User: The target is a UPF0147 family protein from Methanobrevibacter sp.: MSSQIDEVCEILDYIADNNTVPRNIREAAGDSSNLLKDEEQDQSIKISTVLGKLDEISNDPNIPVHARTLIWEVLSKLESI

The starting nanobody, numbered sequentially along its chain, is: QVQLVESGGGSVQAGGSLRLSCAASGVTFRIAAEGWFRQAPGKQREFVAAIGMTAGRAYYADSVKGRFTITRDNAKNTMYLQMDSLKPEDTAVYYCNAFVLEPGRKIEEYWGQGTQVTVSS

This is the structural model for those sequences.
């Protein structure tokens, strides 16, 4: 797993464990982190799946700004891979 | 230890401009995300703007869209907020905020001391 993927997973895990973040966002972050860590799936498929899920969440006007900015950084990192 | 220091605040008449800076020091790994918040007298702290570190994508509160611009100089580890067309409603203490990735898979939130912006009619 590249160092970029490792950083993404660290951010996603932070969101997933942060009780100030709504449950649906925490679950999406945790599921995405687990998927990216799954070595049995193709990396480009994992990345595109996570991008789609998180992009949908980042447009939700009701999520906390701090979670949105972190999700935005994750999207930016994944797009640069 | 991480420190965030704001500067550039001051007094200006409505319609004027100010540029705030937030210099970060003591960052061992990297800043994951940065932003600006403000607190007017008697009100709760509210979001103003944020910027992502990889693509530099900016996000703004509706009340400042089109008037404020957030940017970052990665070489100087400094975030900026250009504030144009200032209104009395923008009067507040402005705080910079950062999420920093620390050794040991740990993200920590930091705040600066704040800088006063006063916009008079």
């Amino acid at each position: 797993m590249s160092s970029q993927i490792d950083e993404v997973c660290e951010i996603l895990d932070y969101i997933a464990d942060n009780n100030t973040v709504p449950r649906n966002i925490r679950e999406a972050a945790g599921d995405s982190s687990n998927l990216l860590k799954d070595e049995e799936q193709d990396q480009s498929i994992k990345i595109s799946t996570v991008l789609g899920k998180l992009d949908e969440i980042s447009n939700d006007p009701n999520i906390p700004v701090h979670a949105r900015t972190l999700i935005w950084e994750v999207l930016s990192k994944l797009e640069s891979i | 230890q991480v420190q965030l220091v704001e500067s550039g605040g001051g007094s200006v008449q409505a319609g004027g401009s100010l540029r705030l800076s937030c210099a970060a020091s003591g960052v061992t790994f990297r800043i994951a995300a940065e932003g600006w918040f403000r607190q007017a007298p008697g009100k709760q702290r509210e979001f103003v703007a944020a910027i992502g570190m990889t693509a530099g994508r900016a996000y703004y509160a509706d009340s400042v869209k089109g008037r404020f611009t957030i940017t970052r100089d990665n070489a100087k580890n400094t975030m900026y907020l250009q504030m144009d067309s200032l209104k009395p409603e923008d009067t507040a203490v402005y705080y910079c905020n950062a999420f920093v990735l620390e050794p040991g898979r740990k993200i920590e939130e930091y705040w600066g001391q704040g800088t006063q912006v006063t916009v008079s009619s």

Advisor: All structures and binding outcomes here are predictions from modelled complexes, not measurements.

User: The first step pairs A33P in CDR1 with G52A in CDR2. The starting nanobody has no reliable placement on the target, so neither residue has known contacts. Does it bind better with these mutations?

Advisor: No, predicted binding is about the same. Both mutations restrict backbone freedom, but the placement stays uncertain. The starting design remains the parent, on which the next step builds.

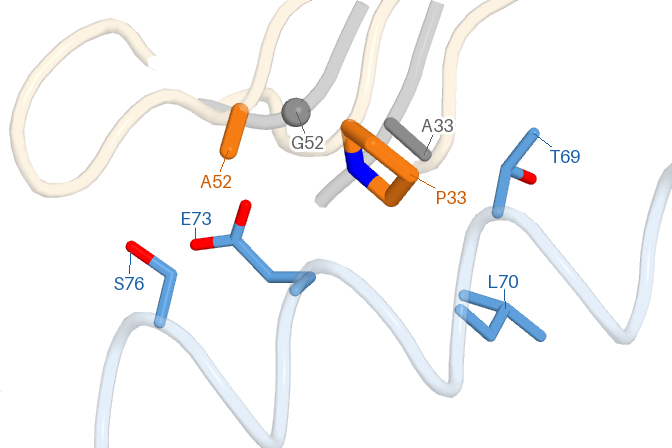
A33P and G52A near target T69, L70, E73 and S76, with old side chains gray, new ones orange and target residues blue. Each close-up shows one of several predicted models, with close polar atoms joined by dashes; the description keeps to bonds found in a majority of the models.

User: Next is T54Q in CDR2, where the threonine has no established partner. What's the effect on binding?

Advisor: Negative, as predicted, so it is dropped. Glutamine is longer and more flexible than threonine, but without a dependable pose no contact explains the decline.

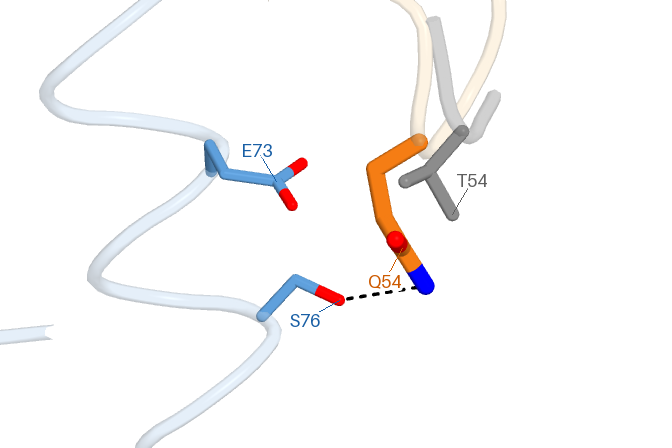
T54Q near target E73 and S76, with the old binder laid onto the new pose.

User: R57I replaces a CDR2 arginine whose contacts are also unknown. Which way does affinity shift?

Advisor: Neither way; predicted affinity is essentially unchanged. Trading a positive charge for a hydrophobic branch leaves the complex unresolved, and the parent keeps R57.

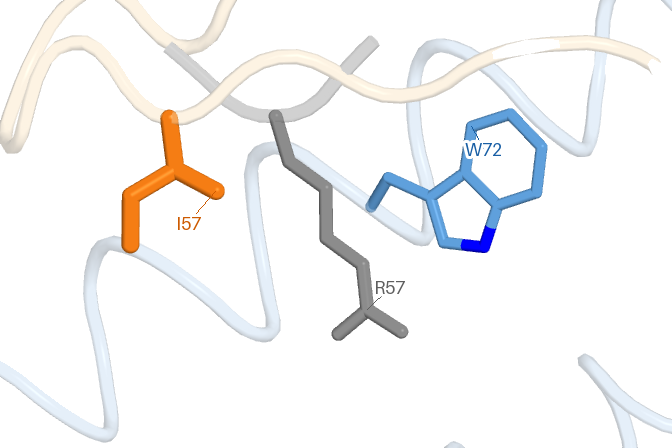
R57I near target W72.

User: F99L and I107F change two hydrophobic CDR3 residues, neither yet placed against the target. Summarise the binding consequence.

Advisor: Reduced binding is predicted, and both are discarded. The pair removes an aromatic ring at one position and adds one at another, but with the pose still unsettled, neither can be singled out.

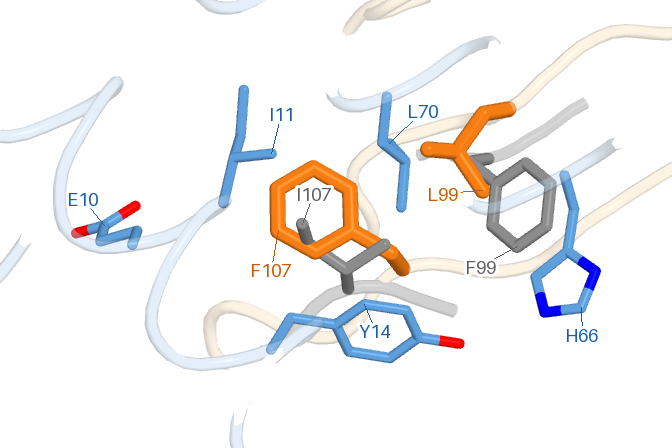
F99L and I107F near target E10, I11, Y14, H66 and L70.

User: R105E and I107E put glutamates at two CDR3 positions with no assigned contacts. Statement: they would impair recognition of the target. True?

Advisor: True, recognition is expected to suffer, so the parent stays. No trustworthy pose emerges, though added negative charge may be unwelcome on an already acidic target.

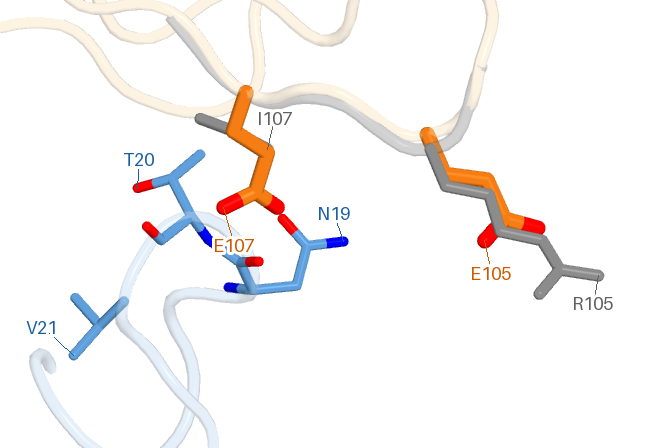
R105E and I107E near target N19, T20 and V21, with the old binder laid onto the new pose.

User: A33H and T54V alter CDR1 and CDR2, still without known partners for the old residues. Is this a stronger or a weaker candidate?

Advisor: Weaker, the prediction suggests, and it is set aside. Histidine adds bulk and valine removes a hydroxyl, but the placement is too uncertain to say which matters.

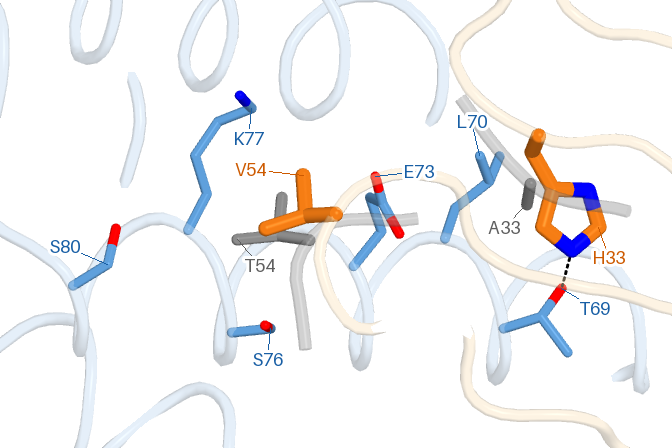
A33H and T54V near target T69, L70, E73, S76, K77 and S80.

User: Now F29Y in CDR1 comes with G52A in CDR2, and neither old residue has defined contacts. Does the nanobody bind better?

Advisor: Yes, it is predicted to bind better, and a credible pose appears on the target's helices. Y29 grazes target E7, while A52 lies lightly against target E73 and S76. The tyrosine adds a hydrogen-bonding group, and alanine may steady CDR2. G52A made no difference alongside A33P, but neither mutation is tested alone, so the credit belongs to the pair. This becomes the parent.

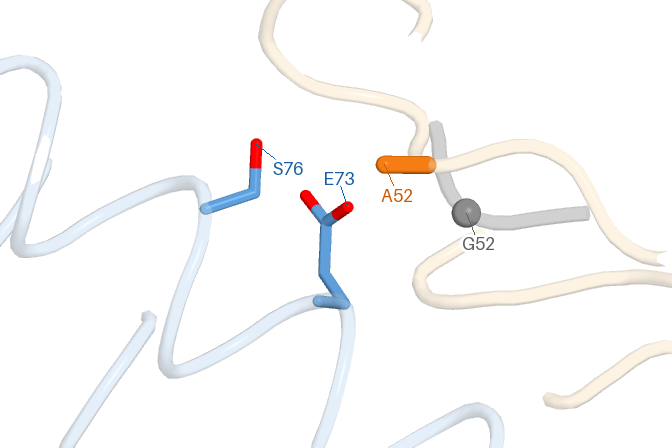
G52A near target E73 and S76.

User: R105T shortens a CDR3 arginine that rests against target E10. What's the effect?

Advisor: Neutral, by prediction. Threonine only brushes target E10, which suggests that the arginine's length and charge contribute little here. The parent keeps R105.

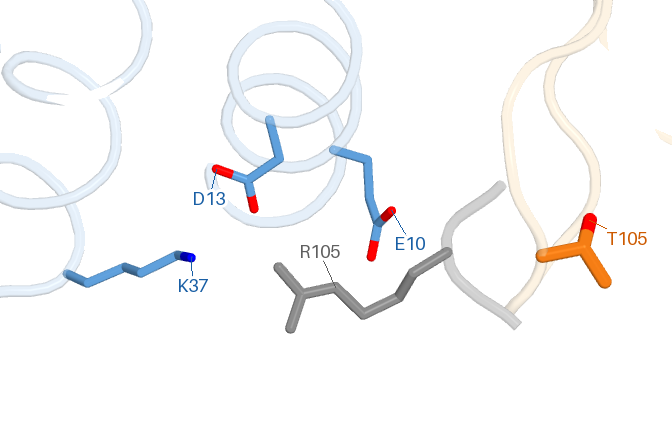
R105T near target E10, D13 and K37.

User: Next come T54V and F99I. In CDR2, T54 hydrogen-bonds to target E73 and S76 through backbone contacts and to E73 and K77 through its side chain, also leaning on S76 and K77. In CDR3, F99 sits against target Y14, H66 and L70. Which way does affinity move?

Advisor: Downward; predicted affinity drops sharply, and the pose is no longer reliable. Valine resembles threonine in shape but lacks its hydroxyl, while isoleucine lacks the broad face of an aromatic ring. Either loss could be responsible, and neither mutation is kept.

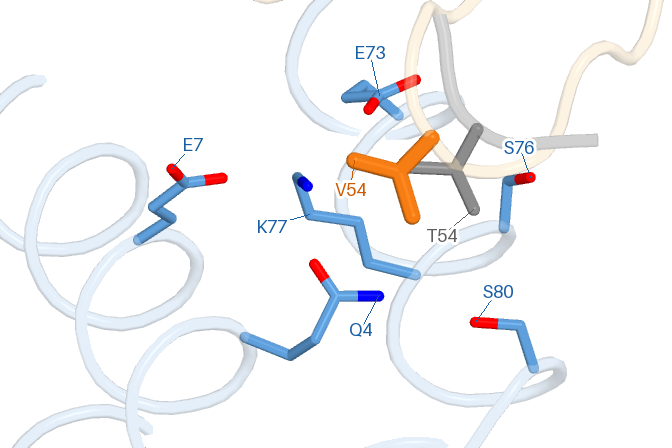
T54V near target Q4, E7, E73, S76, K77 and S80, with the variant laid onto the parent's pose.

User: What about R30S with F99Y? R30 in CDR1 lies against target E7 and forms a salt bridge with it, though close to the like-charged target K77. F99 touches target Y14, H66 and L70. Summarise the consequence.

Advisor: Reduced binding, according to the model. S30 loses the salt bridge and scarcely reaches target E7, whereas Y99 keeps the phenylalanine's partners. The lost charge pair is a plausible cause, although the added hydroxyl at 99 may also cost something. Both are dropped.

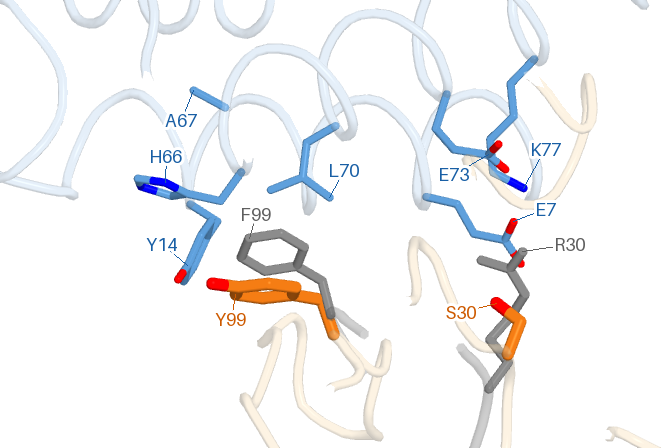
R30S and F99Y near target E7, Y14, H66, A67, L70, E73 and K77.

User: E34M changes a CDR1 glutamate that makes no lasting contact with the target. Statement: this would impair recognition. True?

Advisor: Not true; recognition is predicted to improve, and E34M joins the parent. M34 makes no lasting contact either, but the interface shifts. The nanobody's A50, A52 and R57 now press against target T69, E73 and W72, respectively, while its A33, F37 and F47 lose contact with target L70, V65 and W72.

The effect is probably indirect. This position usually points into a nanobody's core, where methionine would suit better than a charged glutamate and could reseat the nearby loops.

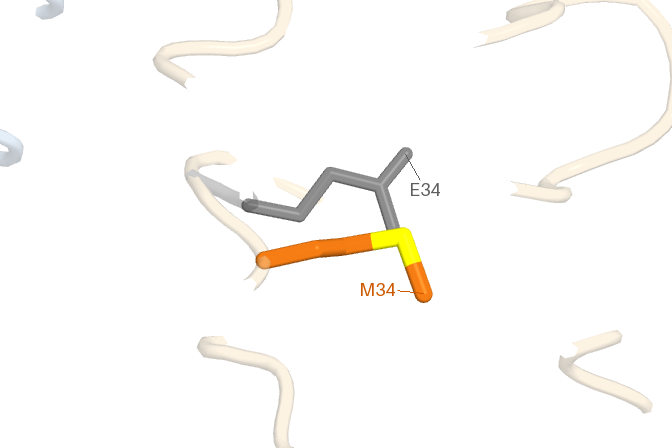
E34M, with no target residue close enough to be drawn.

User: R30K keeps the positive charge in CDR1. R30 now forms salt bridges with both target E7 and E73, and lies against target K77. Stronger or weaker?

Advisor: Much weaker in the prediction, so R30 stays. K30 touches and pairs with target E7 but loses the bridge to E73, and remains near the positive K77. The nanobody's Y29 gains contact with target E7, while its T54 slips off target S76. Arginine's broad guanidinium group can probably span two carboxylates in a way that lysine's single amine cannot.

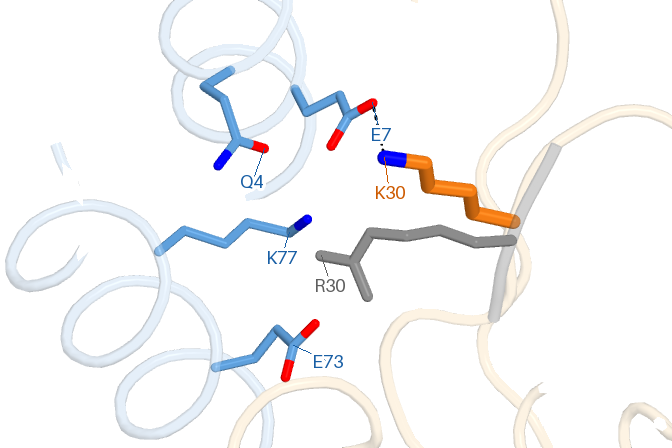
R30K near target Q4, E7, E73 and K77.

User: T54I replaces the CDR2 threonine, which makes backbone and side-chain hydrogen bonds to target E73 and rests on target S76 and K77. Does binding get better?

Advisor: No, predicted binding is far worse, with no dependable pose, and T54 stays. Isoleucine likely puts hydrophobic bulk where target E73 needs a hydrogen-bond partner. A small hydroxyl-bearing residue seems to suit this spot, which also fits the declines with the longer glutamine and the valine-containing pairs.

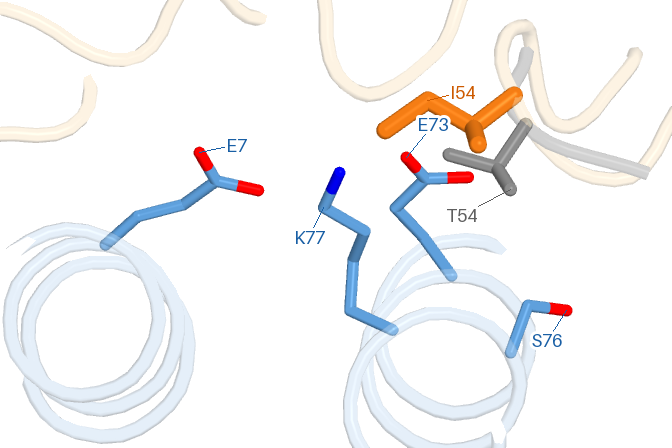
T54I near target E7, E73, S76 and K77, with the variant laid onto the parent's pose.

User: R105K and I107V are both in CDR3. R105 just skims target E10, and I107 lies against target Y14. What's the effect?

Advisor: Positive, in the prediction, and both enter the parent. K105 still only skims target E10, while V107 contacts target I11 as well as Y14. The smaller valine may let the loop settle closer to this hydrophobic patch. The neutral R105T result hints that 107 matters more, but neither mutation is isolated.

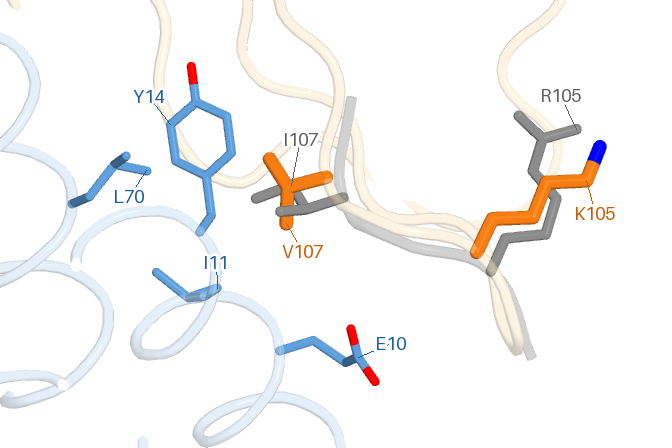
R105K and I107V near target E10, I11, Y14 and L70.

User: Next are A32L and V107I. A32 in CDR1 lightly touches target I11, L70 and E73, while V107 rests on target I11 and Y14. Which way does affinity shift?

Advisor: Steeply downward, as modelled, and the placement becomes uncertain. Leucine may crowd a space that only just admits alanine. Isoleucine at 107 was compatible with a defined pose in earlier parents, which casts suspicion on A32L without proving it. Neither is kept.

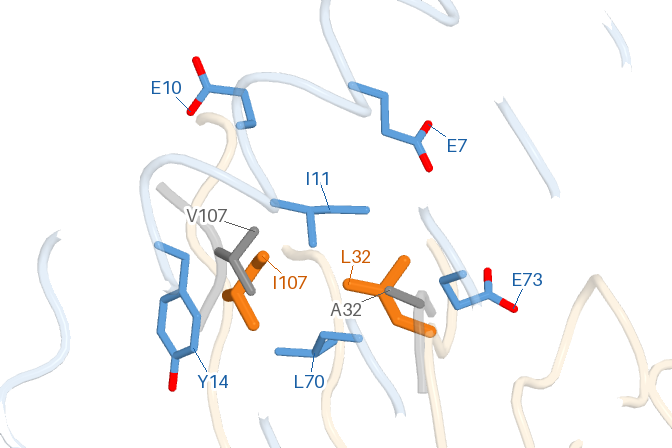
A32L and V107I near target E7, E10, I11, Y14, L70 and E73.

User: Now R30K is combined with V107I. R30 bridges target E7 and E73 near K77, and V107 contacts target I11 and Y14. Summarise the binding consequence.

Advisor: Greatly reduced binding is predicted, and the parent stands. K30 again pairs only with target E7, still close to K77, and I107 keeps target Y14 but loses I11. The nanobody's A33 and T54 also lose contact with target T69 and S76, respectively. R30K alone was already very costly, so it could account for the drop, leaving the share of V107I unclear.

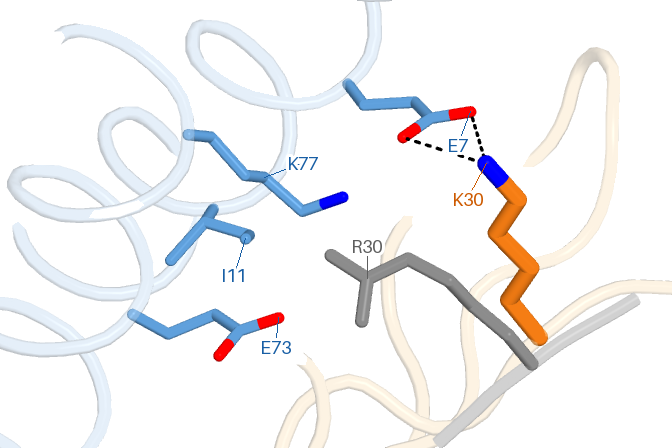
R30K near target E7, I11, E73 and K77.

User: Which design is best overall?

Advisor: The one carrying F29Y, E34M, G52A, R105K and I107V. It has a well-defined modelled interface and is predicted to bind far better than the start.

Its sequence is: QVQLVESGGGSVQAGGSLRLSCAASGVTYRIAAMGWFRQAPGKQREFVAAIAMTAGRAYYADSVKGRFTITRDNAKNTMYLQMDSLKPEDTAVYYCNAFVLEPGKKVEEYWGQGTQVTVSS

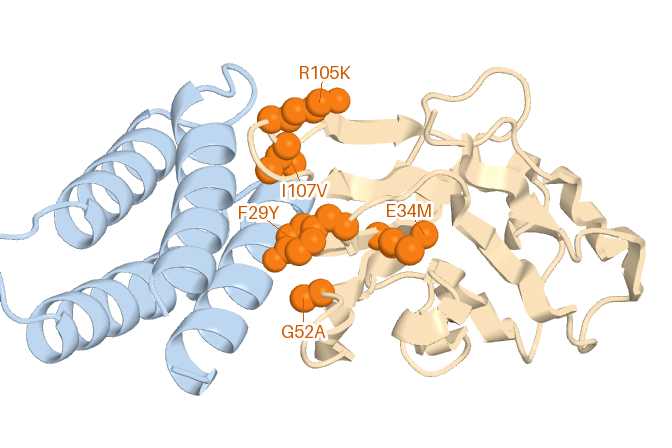
The whole final complex, with the target pale blue, the binder pale orange and side chains that differ from the start as orange spheres.

User: What does this target want from a binder?

Advisor: The predictions favor precise polar partners for target E7 and E73. The nanobody's R30 bridges both, Y29 hydrogen-bonds to E7, and T54 hydrogen-bonds to E73, helped by backbone bonds at M53 and T54. Arginine at 30 and threonine at 54 have the clearest support from single mutations.

They also favor hydrophobic cover from CDR3: F99 on target Y14, H66 and L70, L101 on target E7 and I11, and a compact V107 on target I11 and Y14. The nanobody's small A33 and A50 meet target T69, and A52 meets target W72 and E73. Its larger F47, R57 and Y59 together cover target V65, R68 and W72. Methionine at 34 appears to help from behind the interface, while 105 seems fairly tolerant.

The predictions argue against lysine at 30 and longer or hydrophobic residues at 54. More tentatively, since these come from paired mutations, they disfavor bulk at 32, replacing F99 and adding acidic residues to CDR3.